# Questions on a nanobody against MutS2

The target is bacterial endonuclease MutS2, possibly a single domain of it.

Target sequence: MEKGAPPPAAVAIAAPPAPARPAEEIEVRGLTVDEALPLVESYLDTAFRAGLERVRIVHGKGSGTLRRVVRETLSRHPLVKSYATAPPQQGGEGVTVVELAR

Starting nanobody, numbered sequentially rather than by an antibody scheme: EVQLVESGGGLVQPGRSLTLSCAASGFTFITLLTGWYRQAPGKQRELVAAIVDDFLYYADSVKGRFTISRDNAKNSIYLQMNSLRPEDTALYYCARIVLLPGGATERYWGQGTQVTVSS

Modelled complex:
Amino acid sequence: MEKGAPPPAAVAIAAPPAPARPAEEIEVRGLTVDEALPLVESYLDTAFRAGLERVRIVHGKGSGTLRRVVRETLSRHPLVKSYATAPPQQGGEGVTVVELAR
Amino acid sequence: EVQLVESGGGLVQPGRSLTLSCAASGFTFITLLTGWYRQAPGKQRELVAAIVDDFLYYADSVKGRFTISRDNAKNSIYLQMNSLRPEDTALYYCARIVLLPGGATERYWGQGTQVTVSS
């Protein structure tokens, strides 16, 4: 079984196996705000470079703190065209759907 | 099998320096964050320094004294710790947060390396 956290993200100049294509969503539930903010920024850049047009950020409902902070990041992010709450059947208030600028 | 292996901890006097090293292996998923956490006795584990794409993070308590760096050729990160103080005493963990297929994030820890700053 291809194990865990992935085929090598080797730093060697020799070509490692191609990195996995990024998922169309990222789950940041359970992360601290200090972890989640830079992760969301990095994910959006990675998703944009991979050609994704729409992605989902799963932040959860909780106290609403992660949702608010994620959305503040999205409103400032140059690669974000728009964002909205997911439809109820697709996660509702626990998920923000992001349209990336083309 | 993914591994994070820390080294470089030890007992040092206040004002001295240490360099921590962390070698990663077996990682194939996209790494979103790589960095250092620490946990002092009786305290919560805290993020000390991290590299996220082009972003460098430092906790306020270590700014100007600690420097994180990365050697991509060796799949390694380092923490240069200067002007060490007794309050820097902690177990230091190398960590990665990766993006799994399907969008889950997963945090991996090393076993930790002890840094003790004592007169």

Every structure and change in binding described here is computed, not measured.

## CDR1 and the other loops

Q: What does tyrosine in place of the binder's Thr28, which has no lasting target contact, do to affinity?

A: Nothing meaningful, by prediction. The pose shifts, but tyrosine finds no steady partner either. The starting design remains the incumbent, the best so far, on which each variant is built.

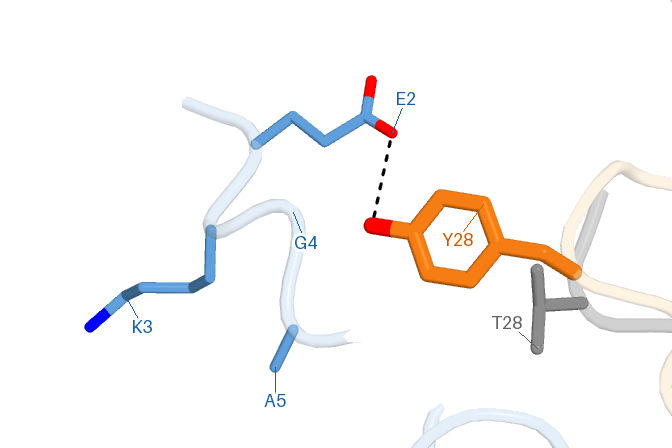
Tyrosine in place of Thr28, with the old side chain gray, the new orange, and target Glu2, Lys3, Gly4 and Ala5 blue. These views use one predicted model apiece and draw its polar contacts as dashes; the text follows the consensus of the predictions, so the two can differ.

Q: Binder Phe55 has no steady contact, while Thr105 rests on target Ile26 and hydrogen-bonds to the target's Glu27 backbone. How does binding shift with leucine in place of Phe55 and arginine in place of Thr105?

A: It is predicted to fall, and no reliable pose emerges. Arginine may be too long for threonine's niche, though either mutation could be responsible.

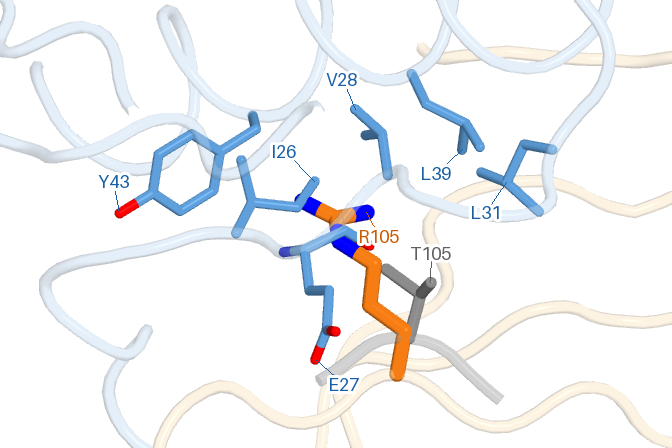
Arginine in place of Thr105, with target Ile26, Glu27 and Leu31.

Q: Is isoleucine in place of Thr31, another binder residue without a steady partner, worth having?

A: Probably, since a gain in binding is predicted. The pose shifts, but isoleucine makes no lasting contact that would explain the gain. This variant becomes the incumbent.

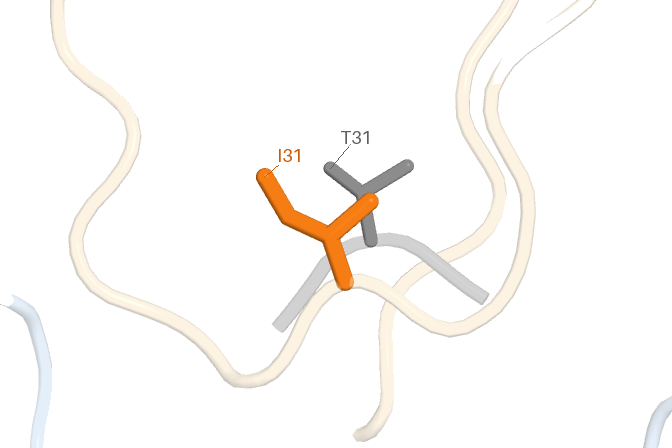
Isoleucine in place of Thr31, with no target residue near enough to draw.

Q: Binder Ile30 lies against target Pro22, and binder Arg107 forms a salt bridge with target Glu35. Which way does affinity move with tryptophan in place of Ile30 and serine in place of Arg107?

A: Sharply downward in the prediction, with no dependable pose. Serine cannot keep the salt bridge and tryptophan may crowd the proline, but their effects cannot be separated.

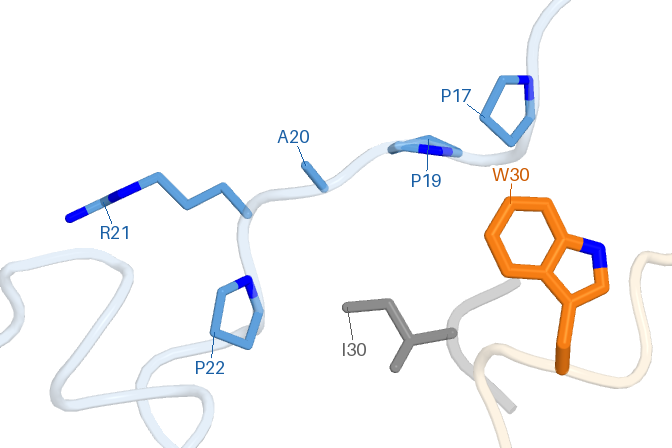
Tryptophan in place of Ile30, with target Ala20, Arg21 and Pro22.

Q: What does tyrosine in place of Phe29, which keeps no hold on the target, do to affinity?

A: It lowers predicted affinity and leaves the pose uncertain. The contacts offer no explanation; perhaps the added hydroxyl disturbs CDR1's own packing.

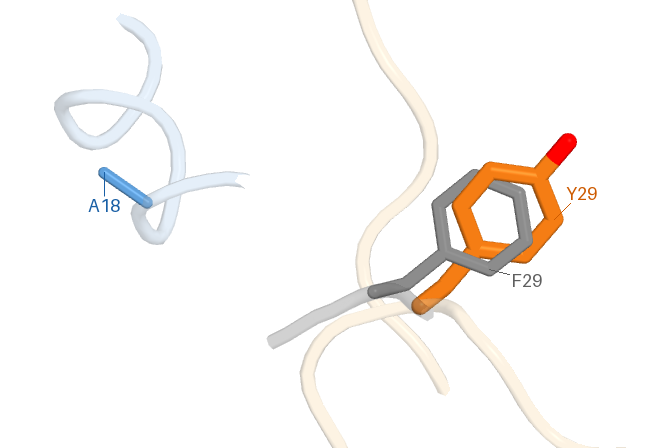
Tyrosine in place of Phe29, with target Ala18.

## The target's helix and neighbouring strand

Q: In CDR3, Leu99 nestles against target Pro22, Ile26 and Tyr43. How does binding shift, if at all, with tyrosine in its place?

A: Computed binding falls. Tyrosine only grazes target Glu25 and Glu27, suggesting that it fits leucine's hydrophobic site poorly. In the shifted pose, binder Leu47 and Ile97 gain packing on target Glu35 and Leu31 respectively, but binder Ile30 leaves target Pro22 and binder Gly103 loses its backbone hydrogen bond to target Glu27.

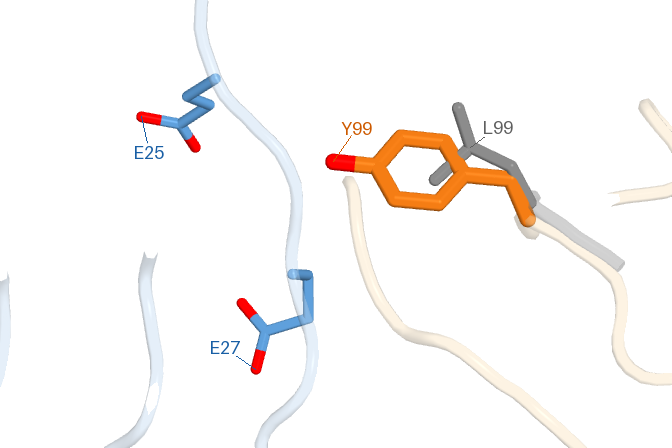
Tyrosine in place of Leu99, with target Glu25 and Glu27.

Q: Binder Asp53 sits near the like-charged target Asp45. Is serine in its place worthwhile, together with tyrosine in place of Leu99 at that same hydrophobic site?

A: Probably not; predicted binding drops steeply, and no trustworthy pose appears. Tyrosine is already unfavorable alone, and any charge relief from serine fails to rescue it.

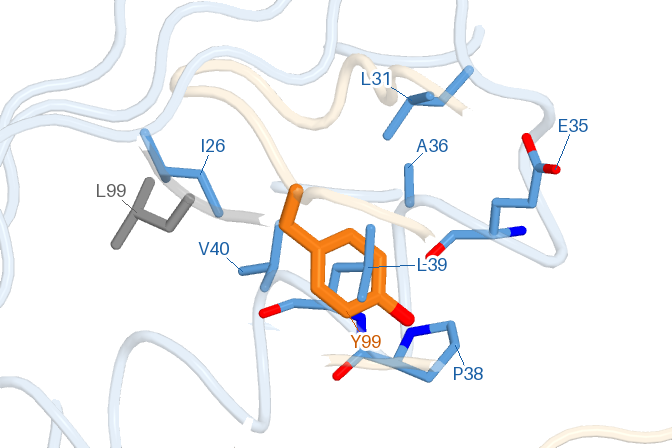
Tyrosine in place of Leu99, with target Ile26, Leu31 and Leu39.

Q: Which way does affinity move with valine in place of Leu32, a CDR1 residue leaning on target Leu39?

A: Far downward, as modelled, with no secure pose. Valine is also hydrophobic but is shorter and branches nearer the backbone, so reach and shape probably matter against this helix.

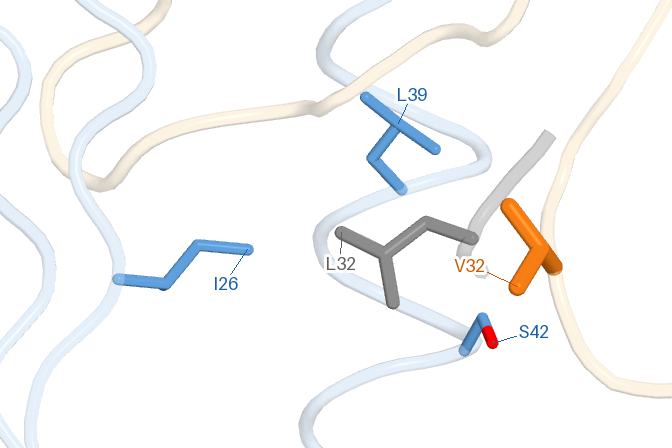
Valine in place of Leu32, with target Ile26, Leu39 and Ser42.

Q: In CDR2, Tyr57 just brushes target Asp34. What does lysine in its place do to affinity?

A: It greatly lowers expected affinity, and the pose becomes uncertain despite the prospect of a charge pair. So faint a contact hardly explains the loss; the ring may support the binder's own structure.

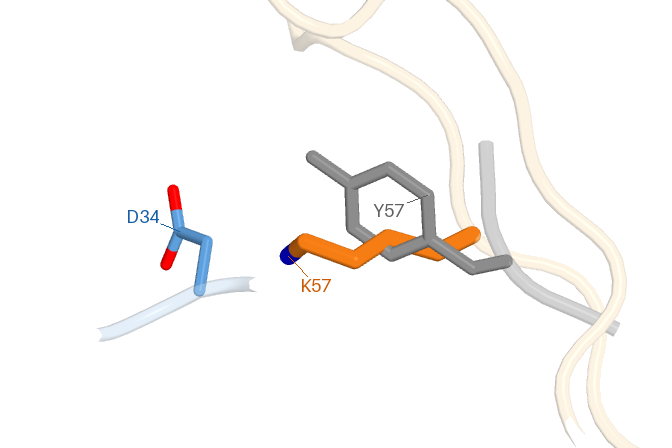
Lysine in place of Tyr57, with target Asp34.

Q: Binder Gly102 skims target Ala23 and Glu25, while binder Thr105 holds target Ile26 and Glu27. How does binding shift with isoleucine in place of Gly102 and serine in place of Thr105?

A: Predicted binding hardly moves, and the incumbent stays. In a different pose, isoleucine has no steady partner and serine grazes target Leu31. Similar outcomes need not mean similar interfaces.

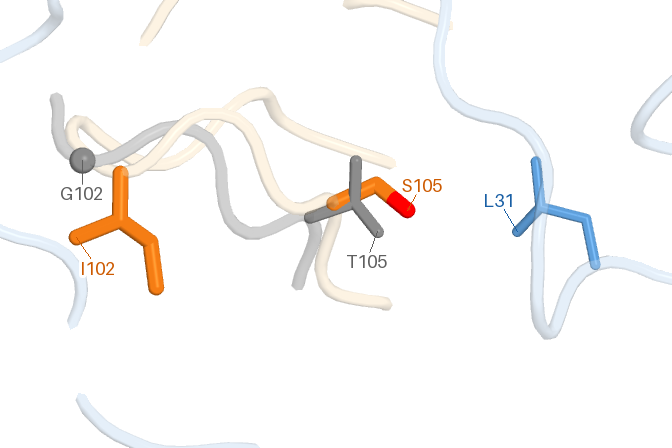
Serine in place of Thr105 and isoleucine in place of Gly102, with target Leu31.

Q: Is aspartate in place of Leu33, which presses on target Leu39 from CDR1, worth having?

A: Probably not; a large loss of binding is predicted, with no convincing pose. Burying a charge against leucine would likely cost hydration and offer little in return.

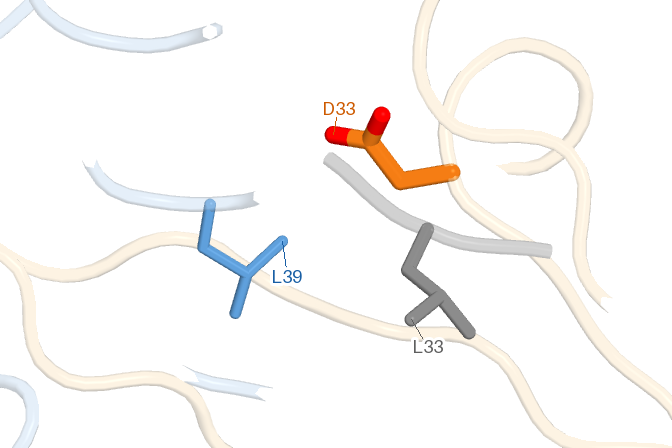
Aspartate in place of Leu33, with target Leu39.

Q: Binder Ile97 meets target Glu35 and Leu39, and binder Leu99 meets target Pro22, Ile26 and Tyr43. Where does affinity go with alanine in place of Ile97 and phenylalanine in place of Leu99?

A: Essentially nowhere, by computation, so neither is kept. The binder sits differently, with alanine brushing target Leu31 and phenylalanine against target Arg29. New packing may offset what is lost.

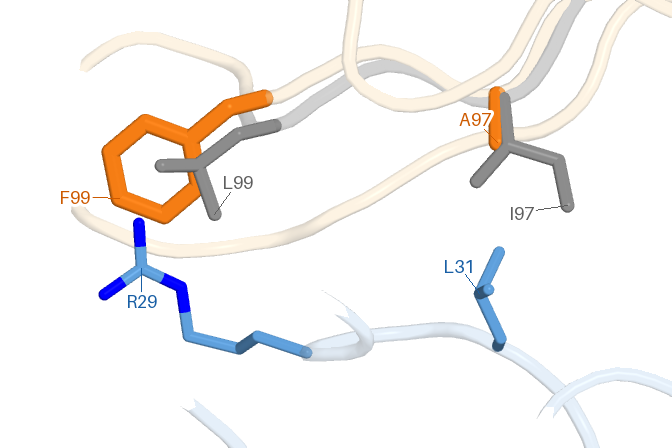
Phenylalanine in place of Leu99 and alanine in place of Ile97, with target Arg29 and Leu31.

## CDR2 along the helix

Q: Binder Val52 rests on target Pro38, and binder Arg107 pairs with target Glu35. What do alanine in place of Val52 and leucine in place of Arg107 do to affinity?

A: They lower predicted affinity sharply, leaving no reliable pose. The lost salt bridge is a plausible cause, though this variant does not isolate it.

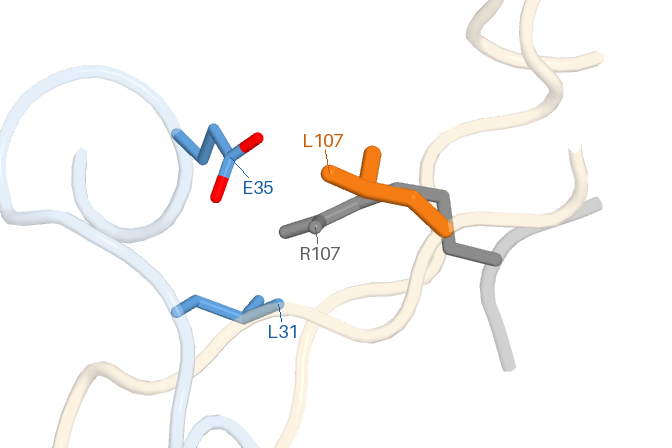
Leucine in place of Arg107, with target Leu31 and Glu35.

Q: How does binding shift with asparagine in place of Asp53, whose negative charge lies near target Asp45?

A: Modelled binding rises, making this the incumbent. The pose shifts, and asparagine packs against and hydrogen-bonds to target Ser42. The neutral amide probably removes repulsion while preserving size and polarity.

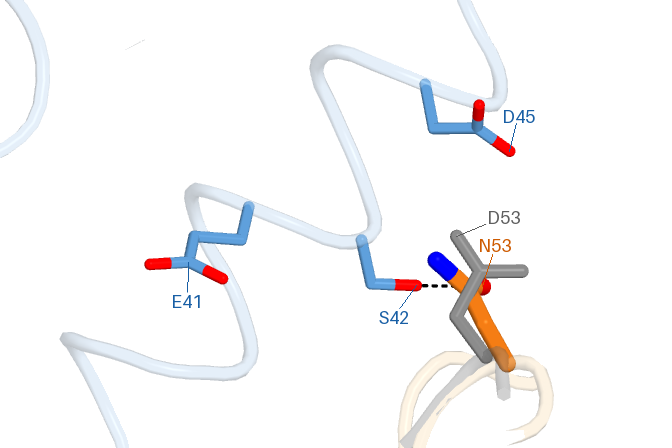
Asparagine in place of Asp53, with target Glu41, Ser42 and Asp45.

Q: Binder Val52 now contacts target Pro38 and Ser42, while binder Ala104 skims target Glu27. Are alanine in place of Val52 and glycine in place of Ala104 worthwhile?

A: Probably; stronger binding is predicted, and both join the incumbent. Alanine keeps target Pro38, glycine still skims target Glu27, and binder Asn53 gains hydrogen bonds to the target's Ser42 backbone and Thr46. A smaller neighbour may let asparagine settle closer, though glycine's flexibility could also contribute.

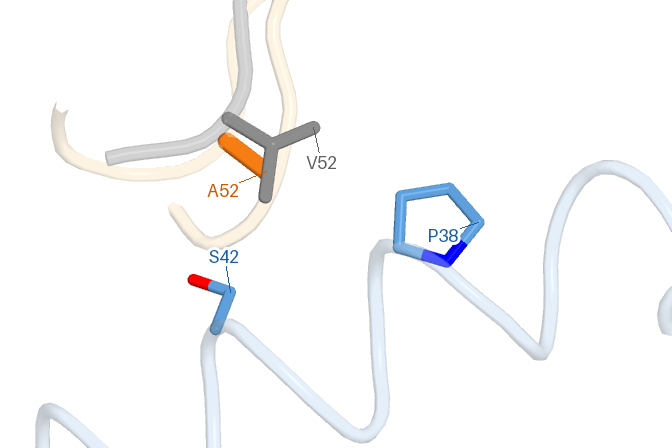
Alanine in place of Val52, with target Pro38 and Ser42.

## Around the target's Pro22 loop

Q: Binder Ile30 lies on target Pro22, and binder Leu100 lightly touches target Ala23. Which way does affinity move with threonine in place of Ile30 and tyrosine in place of Leu100?

A: Steeply downward in the prediction, without a dependable pose. Threonine may cover the proline poorly, or tyrosine may disturb CDR3.

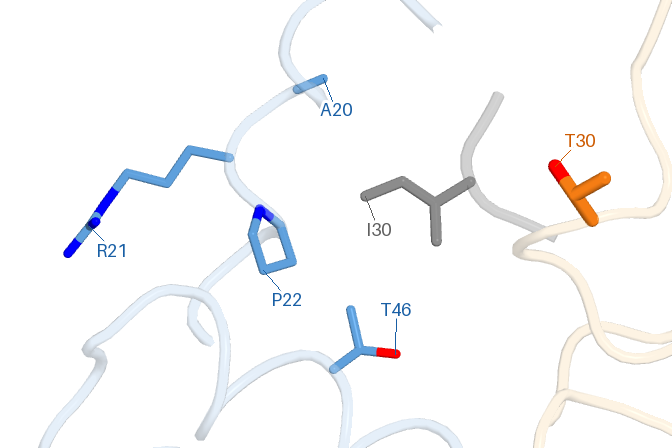
Threonine in place of Ile30, with target Ala20, Arg21, Pro22 and Thr46.

Q: What happens to affinity when threonine in place of Ile30, against target Pro22, comes with asparagine in place of Phe29, which has no steady contact?

A: Computed affinity again falls heavily. Threonine leaves the proline and only grazes target Thr46, while asparagine finds no partner. Both losses cast suspicion on threonine, though it never appears alone.

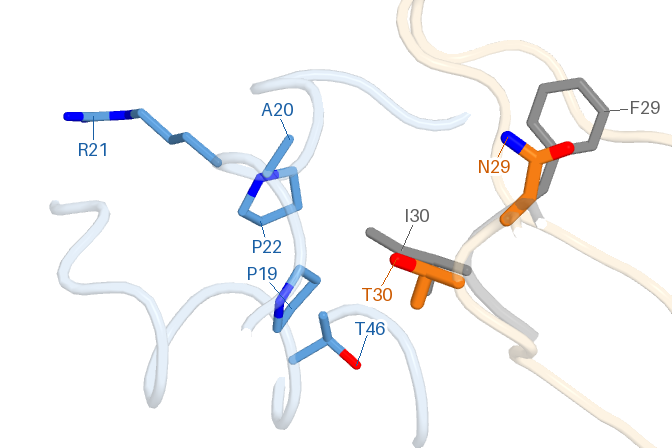
Threonine in place of Ile30 and asparagine in place of Phe29, with target Pro22 and Thr46.

Q: Binder Ala52 touches target Pro38, and binder Leu99 still meets target Pro22, Ile26 and Tyr43. How does binding shift with threonine in place of Ala52 and isoleucine in place of Leu99?

A: It is predicted to fall sharply. Threonine meets target Ser42, and isoleucine keeps only target Pro22. As the pose shifts, binder Ile30, Leu32 and Asn53 lose their respective holds on target Pro22, Tyr43 and the Ser42 backbone, and binder Asp54 nears the like-charged target Asp45. Both new side chains branch close to the backbone, which may spoil the fit.

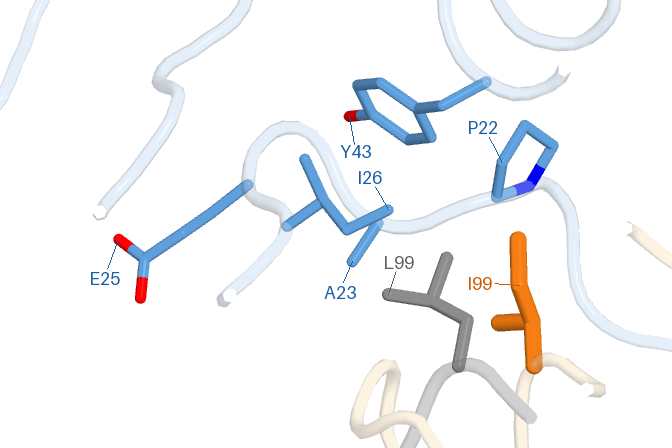
Isoleucine in place of Leu99, with target Pro22, Ile26 and Tyr43.

## The whole interface

The best design carries isoleucine in place of Thr31, alanine in place of Val52, asparagine in place of Asp53 and glycine in place of Ala104. It is predicted to bind far better than the start, with moderate confidence in its interface.

Final sequence: EVQLVESGGGLVQPGRSLTLSCAASGFTFIILLTGWYRQAPGKQRELVAAIANDFLYYADSVKGRFTISRDNAKNSIYLQMNSLRPEDTALYYCARIVLLPGGGTERYWGQGTQVTVSS

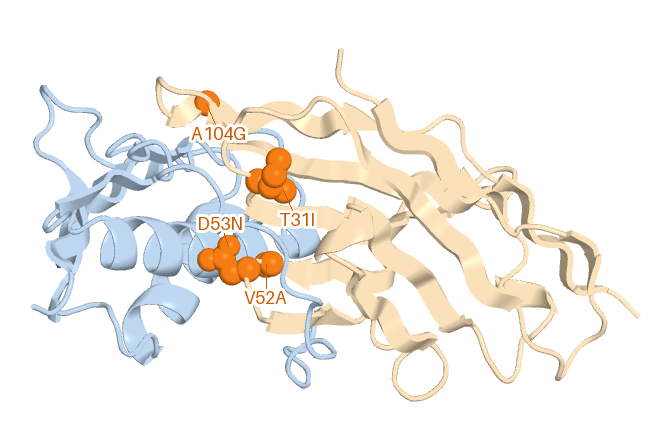
The final complex, with the target pale blue, the binder pale orange and the mutated side chains as orange spheres.

The predictions favor an aliphatic centre, with binder Ile30, Leu32, Leu33, Ile97 and Leu99 covering target Pro22, Ile26, Pro38, Leu39 and Tyr43. Beside it, they favor a small Ala52 and a neutral Asn53 that hydrogen-bonds to target Ser42, Asp45 and Thr46. The favored design also keeps binder Tyr37 and Arg107 on target Glu35, and binder Gly103 and Thr105 along the target's Glu27 backbone.

On the binder, the predictions discourage negative charge at 33 or 53, valine at 32 and tyrosine at 99. Paired mutations suggest keeping Ile30 and Arg107, and Phe29 and Tyr57 deserve caution even though they make little or no contact with the target.